Client: What kind of surface does this minibinder cover on its target, a bacterial protein-glutamate O-methyltransferase?

Consultant: It covers a helix, some short stretches of strand and the neighbouring loops, with a mix of hydrophobic, polar and charged side chains. Every structure and binding effect discussed here is computed, not measured.

Client: The target sequence is: MLPDHHGVLLWCVIMVGRLSEKEFELFRQLAKKHIGVSFVHTKKATLQRKLASRVNSLGLESYSEYYRYLLQGKEGGWELRRLINTITVDQSAFFRHPKQFELLASFVLPHLTARNNTTKKLRIWSAGCATGQEAYSIAMVVNEMFKRDHTWDIRILASDVDTDALKTAYKGLYPEKCIQQIPMEYLNKYFTKGTGKNSGFFLVSEDLRKKMLFRRLNFVDSGFPFRSHVDIIFCRNVMIYFDMEVKKRLIDNFFHILEQDGFLCLGASESLIGVDDRFALMGYFTYQKKG

The starting binder is: MSVLAQIYNLSSEEILRFARENAGSLAAVSQSLFLLYNRAREAGDRETARKVARWYRAFYAEAEKKYSNTEDLLMAKQMLEQIEKLS

Predicted complex (target, then binder):
């Protein structure tokens, strides 16, 4: 008999067994080597539960067998991306770090509106968009700014390594608990309340969804699919998983993709200070490309 | 409307007044002083930049004692680090 909902992860650990210190170090080094993610020792129990869930889902018999699976070809690559998604802290929320969105509306967008007045194009990248709340929050702020000027061509690329998260983001369908952080005027403008079997859910408006392009990208790998520069990159709560060498290379790639005086928005625990002097802090984890 | 939305269209004198009127807000004071610092640096006004940097250091020393580890305190620390690096 399987345990109830609260015991599913414990049940998986019971079936596979304890994660040894040697095994823990193997997974820690693998994540660091391939995608620059580092774990602290205090997270071992959390990692064990997530690994056991993946081992059981794949029909494998041990953590060592799973480790070898992760090393093999395209299947290993797909599974490593899924593992990283399961160990990432789920902090997806609409308007997460609301002062950063205030800065977007009051400083970043006005600056870019003046700079791009002749082209009337705005290109934004939500790099690591998860289930889409970040990307849609950007879209709402941008839409409020430009709602009376339909000559602006605005596109938002929302990318992540987790294809399941991207499916959720593409659908734009969220349970009521997820939308409680949204100001009521935005909720009324940009969401439709579900009825019938969709009761308790809210759907993002088609007008916002039309601005979005969802793509699976592991931007730690080489090759960004950009034909032109972008004006703003949001890369929040992603770089904390990278070592310094990987972080510097990624930031260099962002520097070259950003337009002159473009903006890089990071999460609260992330900093470019002492990492890349070509970026200057504007406030609330938002940096402007200088040069 | 948000506190931060108010400062970006203000003159330097108005920003200082705003910071004084909102002295109880870590976010209002830190962002106001940081904006003044950046404006002085961009204008090449080294004396004003040094003066604002001194104000920021004094402000942060008191803020660190008064406030717990919050997002606003973390941002205020990063602003100080940027000021120290550029000074």
């Amino acid at each position: 008999m399987l345990p109830d909902h609260h015991g599913v992860l414990l049940w998986c650990v019971i079936m596979v067994g304890r994660l040894s210190e040697k095994e823990f170090e193997l997974f820690r080094q693998l994540a660091k080597k391939h995608i620059g993610v580092s774990f602290v020792h205090t997270k071992k129990a959390t990692l064990q539960r997530k690994l056991a869930s993946r081992v059981n889902s794949l029909g494998l018999e041990s953590y060592s067998e799973y480790y070898r699976y992760l090393l093999q070809g395209k299947e290993g690559g797909w599974e490593l991306r899924r593992l990283i998604n399961t160990i990432t802290v789920d902090q997806s929320a609409f308007f997460r770090h609301p002062k950063q969105f205030e800065l977007l509306a009051s400083f970043v967008l006005p600056h870019l509106t003046a700079r791009n007045n002749t082209t009337k194009k705005l290109r934004i990248w939500s790099a690591g968009c998860a289930t889409g709340q970040e990307a849609y929050s950007i879209a709402m702020v941008v839409n409020e700014m430009f709602k009376r000027d339909h000559t602006w061509d605005i596109r938002i690329l929302a990318s992540d390594v987790d294809t399941d998260a991207l499916k959720t983001a593409y659908k734009g369908l969220y349970p009521e608990k997820c939308i409680q952080q949204i100001p009521m005027e935005y909720l009324n403008k940009y969401f439709t309340k579900g009825t019938g079997k969709n009761s308790g859910f809210f759907l993002v408006s088609e007008d916002l969804r039309k601005k979005m392009l969802f793509r699976r990208l592991n931007f730690v790998d080489s090759g960004f699919p950009f034909r032109s520069h972008v004006d703003i990159i949001f890369c929040r709560n992603v770089m904390i998983y990278f070592d310094m060498e990987v972080k510097k290379r990624l930031i260099d790639n962002f520097f070259h993709i950003l337009e002159q005086d473009g903006f890089l928005c990071l999460g609260a625990s992330e900093s470019l200070i002492g990492v890349d002097d070509r970026f200057a802090l504007m406030g609330y984890f938002t940096y402007q490309k200088k040069g | 409307m948000s506190v931060l939305a108010q400062i970006y269209n203000l003159s330097s004198e108005e920003i200082l007044r705003f910071a004084r009127e909102n002295a109880g807000s870590l976010a209002a004071v830190s962002q106001s002083l940081f904006l003044l610092y950046n404006r002085a640096r961009e204008a090449g006004d080294r004396e004003t930049a040094r003066k604002v940097a001194r104000w920021y250091r004094a402000f942060y020393a008191e803020a660190e004692k008064k406030y717990s580890n919050t997002e606003d305190l973390l941002m205020a620390k990063q602003m100080l680090e940027q000021i120290e690096k550029l000074s």

Each trial is compared with the baseline, the best design so far. What does Gln82Glu do, in the binder's fifth helix?

Consultant: It ranks lower. Gln82 rests against the target's Ile273 and Leu281, and with glutamate the binder's placement becomes uncertain. The two side chains are nearly the same shape, so the likely cost is putting a charge beside hydrophobic residues. Gln82 stays.

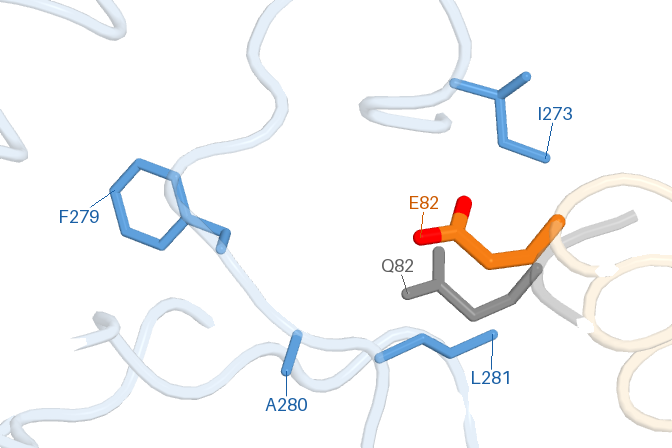
Gln82Glu near the target's Ile273 and Leu281, with the old side chain in gray, the new one in orange and target residues in blue. In every panel, a dashed line is a polar contact in that particular model; the text follows the consensus of the predictions, so the two can differ.

Client: What about Leu4Ala, in the first helix?

Consultant: Computed binding goes up. Leucine lies against the target's Lys99 and Tyr284, whereas alanine meets Phe107. The binder's Ser2 also leaves the target's Glu102, touches Leu103 and hydrogen-bonds to Ser106, while the binder's Tyr8 loses contact with Leu103. This suggests that a shorter side chain lets this end of the binder settle differently along the target helix. Ala4 enters the baseline.

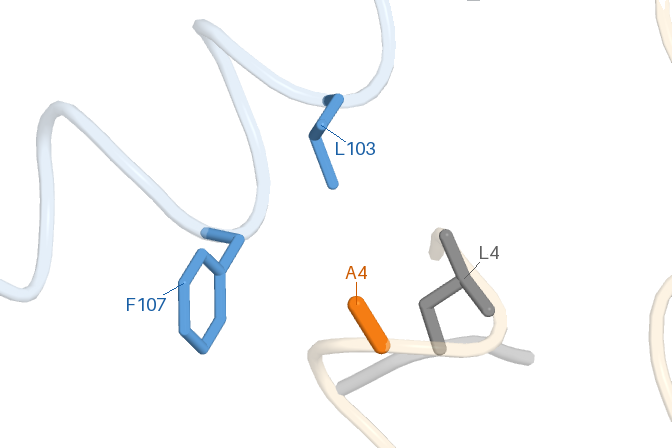
Leu4Ala with the target's Leu103 and Phe107, the old binder superimposed on the new pose.

Client: How does Glu71Met fare, in the fifth helix?

Consultant: It is expected to reduce affinity sharply. Glu71 nestles against the target's His97, Pro98 and Lys99, and accepts a hydrogen bond from the backbone of Lys99. A flexible methionine cannot match that bond and may offer too little in exchange, though the variant has no reliable pose to confirm this. Glutamate is kept.

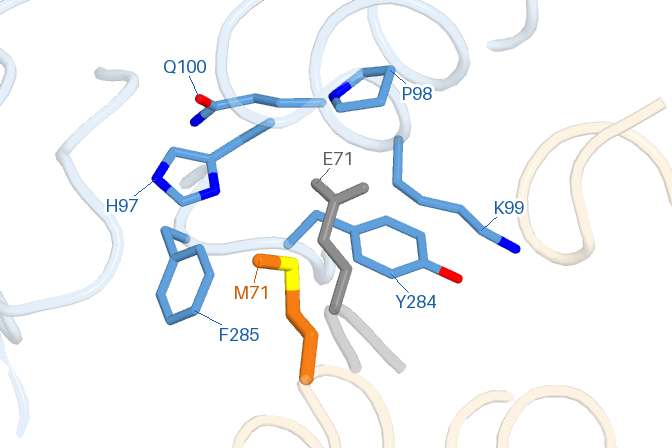
Glu71Met beside the target's His97, Pro98, Lys99 and Gln100.

Client: And Met75Asn, one turn along that helix?

Consultant: This design ranks higher. Methionine lies over the target's Gly283 and Tyr284. Asparagine keeps both contacts and adds a hydrogen bond to the backbone of Tyr284, so a short amide seems to suit this loop, where the main chain is within reach. Elsewhere, the binder's Gln31 gains a hydrogen bond to Tyr284, and its Gln82 gains contact with Ile273. The baseline now carries Leu4Ala + Met75Asn.

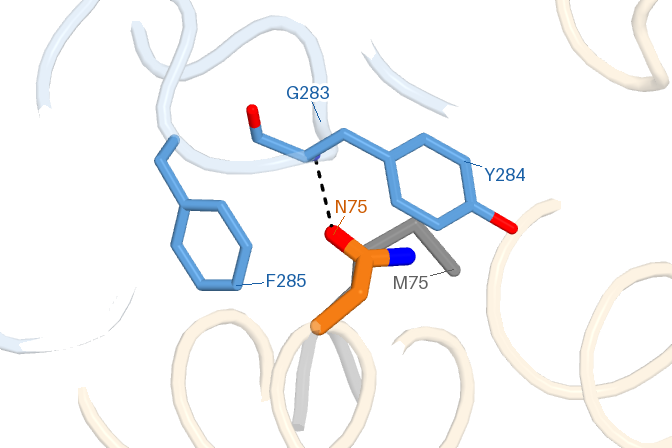
Met75Asn with the target's Gly283, Tyr284 and Phe285.

Client: What happens with Glu71Lys?

Consultant: Computed binding goes down steeply. In the current baseline, Glu71 touches the target's His97, Pro98, Lys99 and Tyr284, and hydrogen-bonds to the backbone of both Lys99 and Gln100. Lysine cannot accept those bonds, and it would bring a positive charge near the target's Lys99. That is a plausible explanation only, because the variant's position is poorly defined. The mutation is dropped.

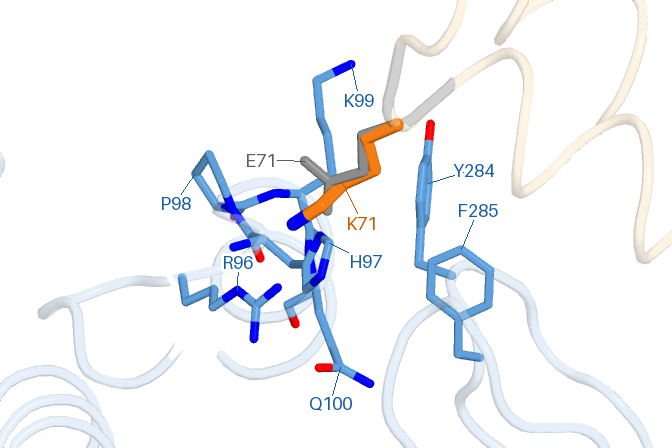
Glu71Lys near the target's His97, Lys99 and Gln100, the variant superimposed on the earlier design's pose.

Client: What does Glu71Ser do at the same position?

Consultant: It ranks lower, though the fall is smaller than with lysine. Serine retains only the contact with the target's Lys99, and both backbone hydrogen bonds disappear. It is probably too short to reach what glutamate reaches, so Glu71 remains.

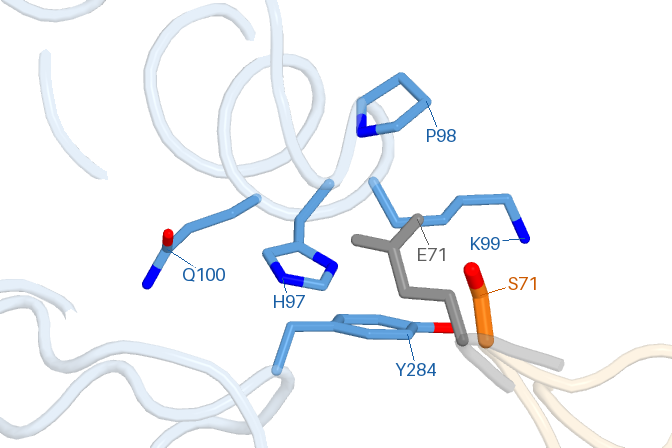
Glu71Ser with the target's His97, Pro98, Lys99, Gln100 and Tyr284.

Client: How about Phe34Met, in the binder's third helix?

Consultant: A large reduction in affinity is expected. Phe34 presses against Leu281 on a target strand, and with methionine no dependable arrangement of the complex emerges. Both are hydrophobic, so the ring's broad, rigid shape may be what matters. Phe34 is retained.

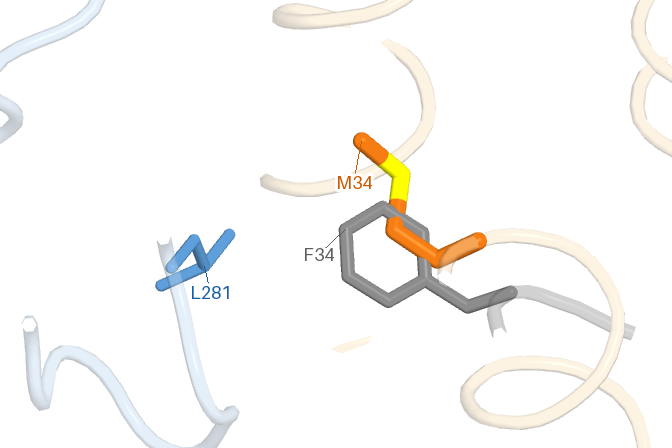
Phe34Met next to the target's Leu281.

Client: What comes of Ala5Gly, in the first helix?

Consultant: Computed binding is essentially unchanged. Alanine sits against the target's Ser106, which glycine only grazes. The binder's Ser2, Asn75 and Gln78 also lose their contacts with the target's Leu103, Gly283 and Phe285, respectively. Those contacts and the alanine methyl appear to contribute little here. With nothing gained, the baseline keeps Ala5.

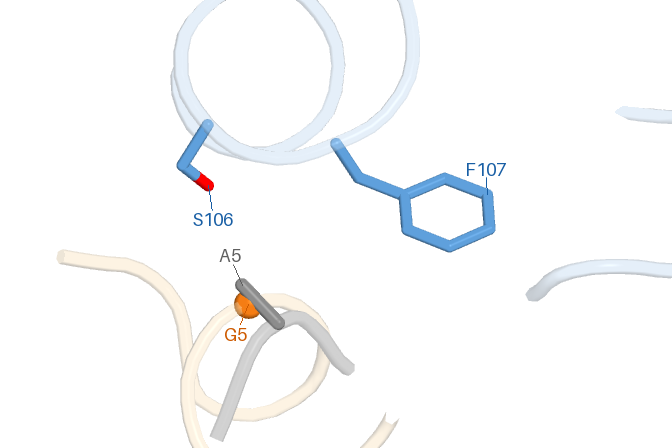
Ala5Gly beside the target's Ser106 and Phe107.

Client: What is the result for Glu71Phe?

Consultant: It ranks about level with the baseline. Phenylalanine gives up the backbone hydrogen bonds and the contact with the target's Pro98, but it spreads across His97, Lys99, Gln100, Ala268, Tyr284 and Phe285. Broad packing among aromatic neighbours seems to make up for the lost bonds, which implies that a negative charge is not essential. The baseline still has Glu71.

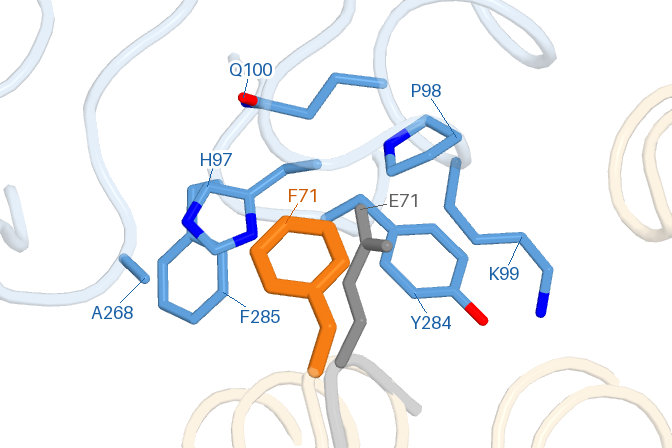
Glu71Phe among the target's His97, Lys99, Gln100, Ala268, Tyr284 and Phe285.

Client: And Leu74Pro, also in the fifth helix?

Consultant: Little change in affinity is expected. Proline touches the target's Phe285, as leucine does. The binder's Gln78 gains a hydrogen bond to the target's Ser271, while its Glu71 loses the one to the Gln100 backbone, and these may offset each other. Proline often disrupts helices, but it may be tolerated because it sits near the start of this one. Leu74 stays.

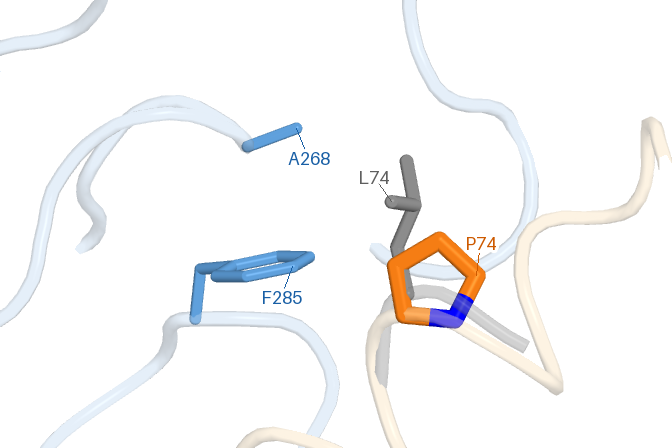
Leu74Pro with the target's Ala268 and Phe285.

Client: What does Glu71Arg do?

Consultant: It ranks far lower. Arginine cannot accept the hydrogen bonds that glutamate takes from the backbone of the target's Lys99 and Gln100, and the complex can no longer be modelled with confidence. As with lysine, a long, positive side chain probably sits badly beside Lys99 and those backbone NH groups. It is not carried forward.

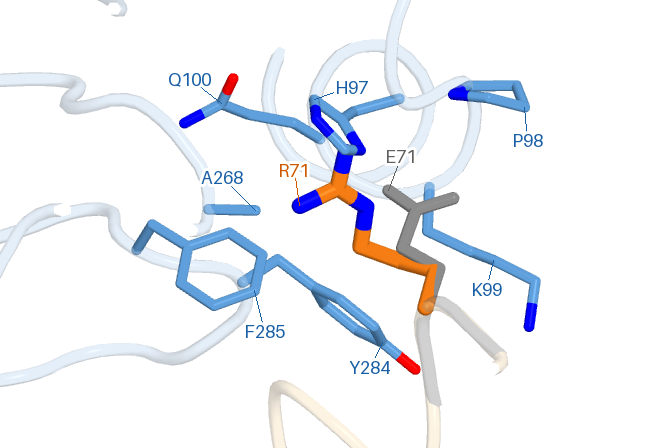
Glu71Arg near the target's His97, Lys99, Gln100 and Tyr284, the variant overlaid on the earlier design's pose.

Client: How does Phe34Ile turn out?

Consultant: Computed binding goes down by a wide margin. Isoleucine touches the target's Met282 in place of Leu281, and other contacts shift too. The binder's Asn38 and Glu71 gain hydrogen bonds to the Leu281 backbone and His97, respectively. Its Gln31 trades a hydrogen bond with Tyr284 for simple contact, and its Ser2 loses Leu103 and one hydrogen bond to Ser106. Together with the methionine result, this suggests that a smaller hydrophobic side chain cannot replace the ring against Leu281. Phe34 stays.

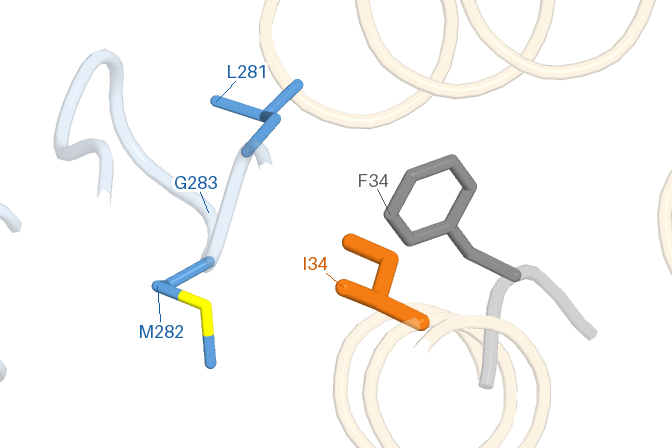
Phe34Ile with the target's Leu281, Met282 and Gly283.

Client: What about Met79Lys, in the fifth helix?

Consultant: That mutation is expected to reduce affinity greatly. Met79 only brushes the target's Leu281, Met282 and Gly283, and the lysine variant has no trustworthy placement. Such light contacts do not explain so large a loss. Partly burying a charge, or disturbing the binder's own packing, could be responsible. Met79 is kept.

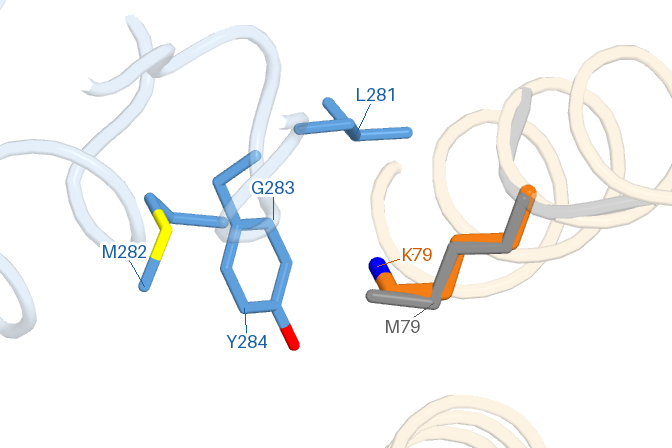
Met79Lys near the target's Leu281, Met282 and Gly283, the variant overlaid on the earlier design's pose.

Client: What does Ala4Val do, back in the first helix?

Consultant: It is expected to enhance affinity. Alanine touches only the target's Phe107, while valine reaches both Phe107 and Leu103. The binder's Gln78 loses contact with Phe285. Valine seems to fill this hydrophobic spot more fully than alanine while remaining shorter than the original leucine, which sat elsewhere on the target. Val4 joins the baseline.

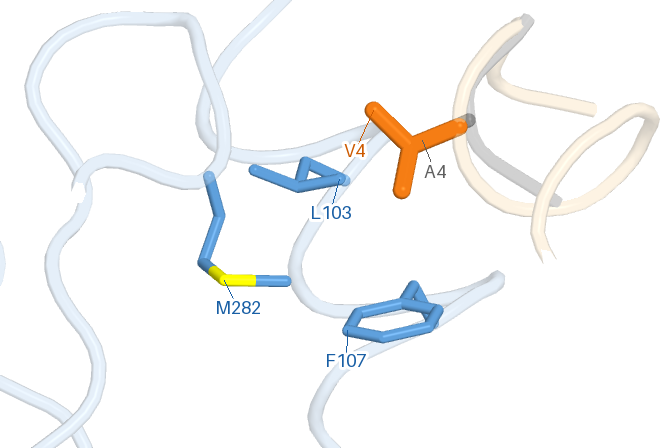
Ala4Val with the target's Leu103, Phe107 and Met282.

Client: Which design is best overall?

Consultant: The one carrying Leu4Val + Met75Asn. It ranks far higher than the starting binder, and its interface is predicted with confidence. Its sequence is: MSVVAQIYNLSSEEILRFARENAGSLAAVSQSLFLLYNRAREAGDRETARKVARWYRAFYAEAEKKYSNTEDLLNAKQMLEQIEKLS

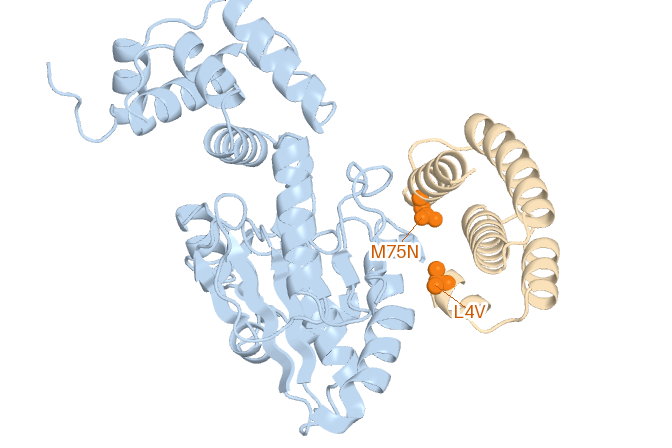
The whole final complex, with the target in pale blue, the binder in pale orange and the side chains that differ from the start as orange spheres.

Client: So what does this target want from a binder?

Consultant: The predictions favor a compact hydrophobic side chain at binder position 4, with valine against the target's Leu103 and Phe107. They favor phenylalanine at 34 against Leu281, and asparagine at 75, where it bonds to the Tyr284 backbone. At 71 they favor glutamate, which bonds to the backbone of Lys99 and Gln100, although phenylalanine does about as well, apparently through packing.

Around these, the modelled interface has the binder's Ser2 bonded to the target's Ser106, its Asp72 in a salt bridge with Lys99, and its Gln78 bonded to Tyr287 and the Glu270 backbone, though none of those three is varied. Positions 5 and 74 accept glycine and proline, respectively, without gain.

The predictions argue against lysine, arginine, methionine or serine at 71, and against methionine or isoleucine at 34. They also favor keeping the uncharged Met79 and Gln82 near the target's Leu281 and Ile273, avoiding lysine at 79 and glutamate at 82.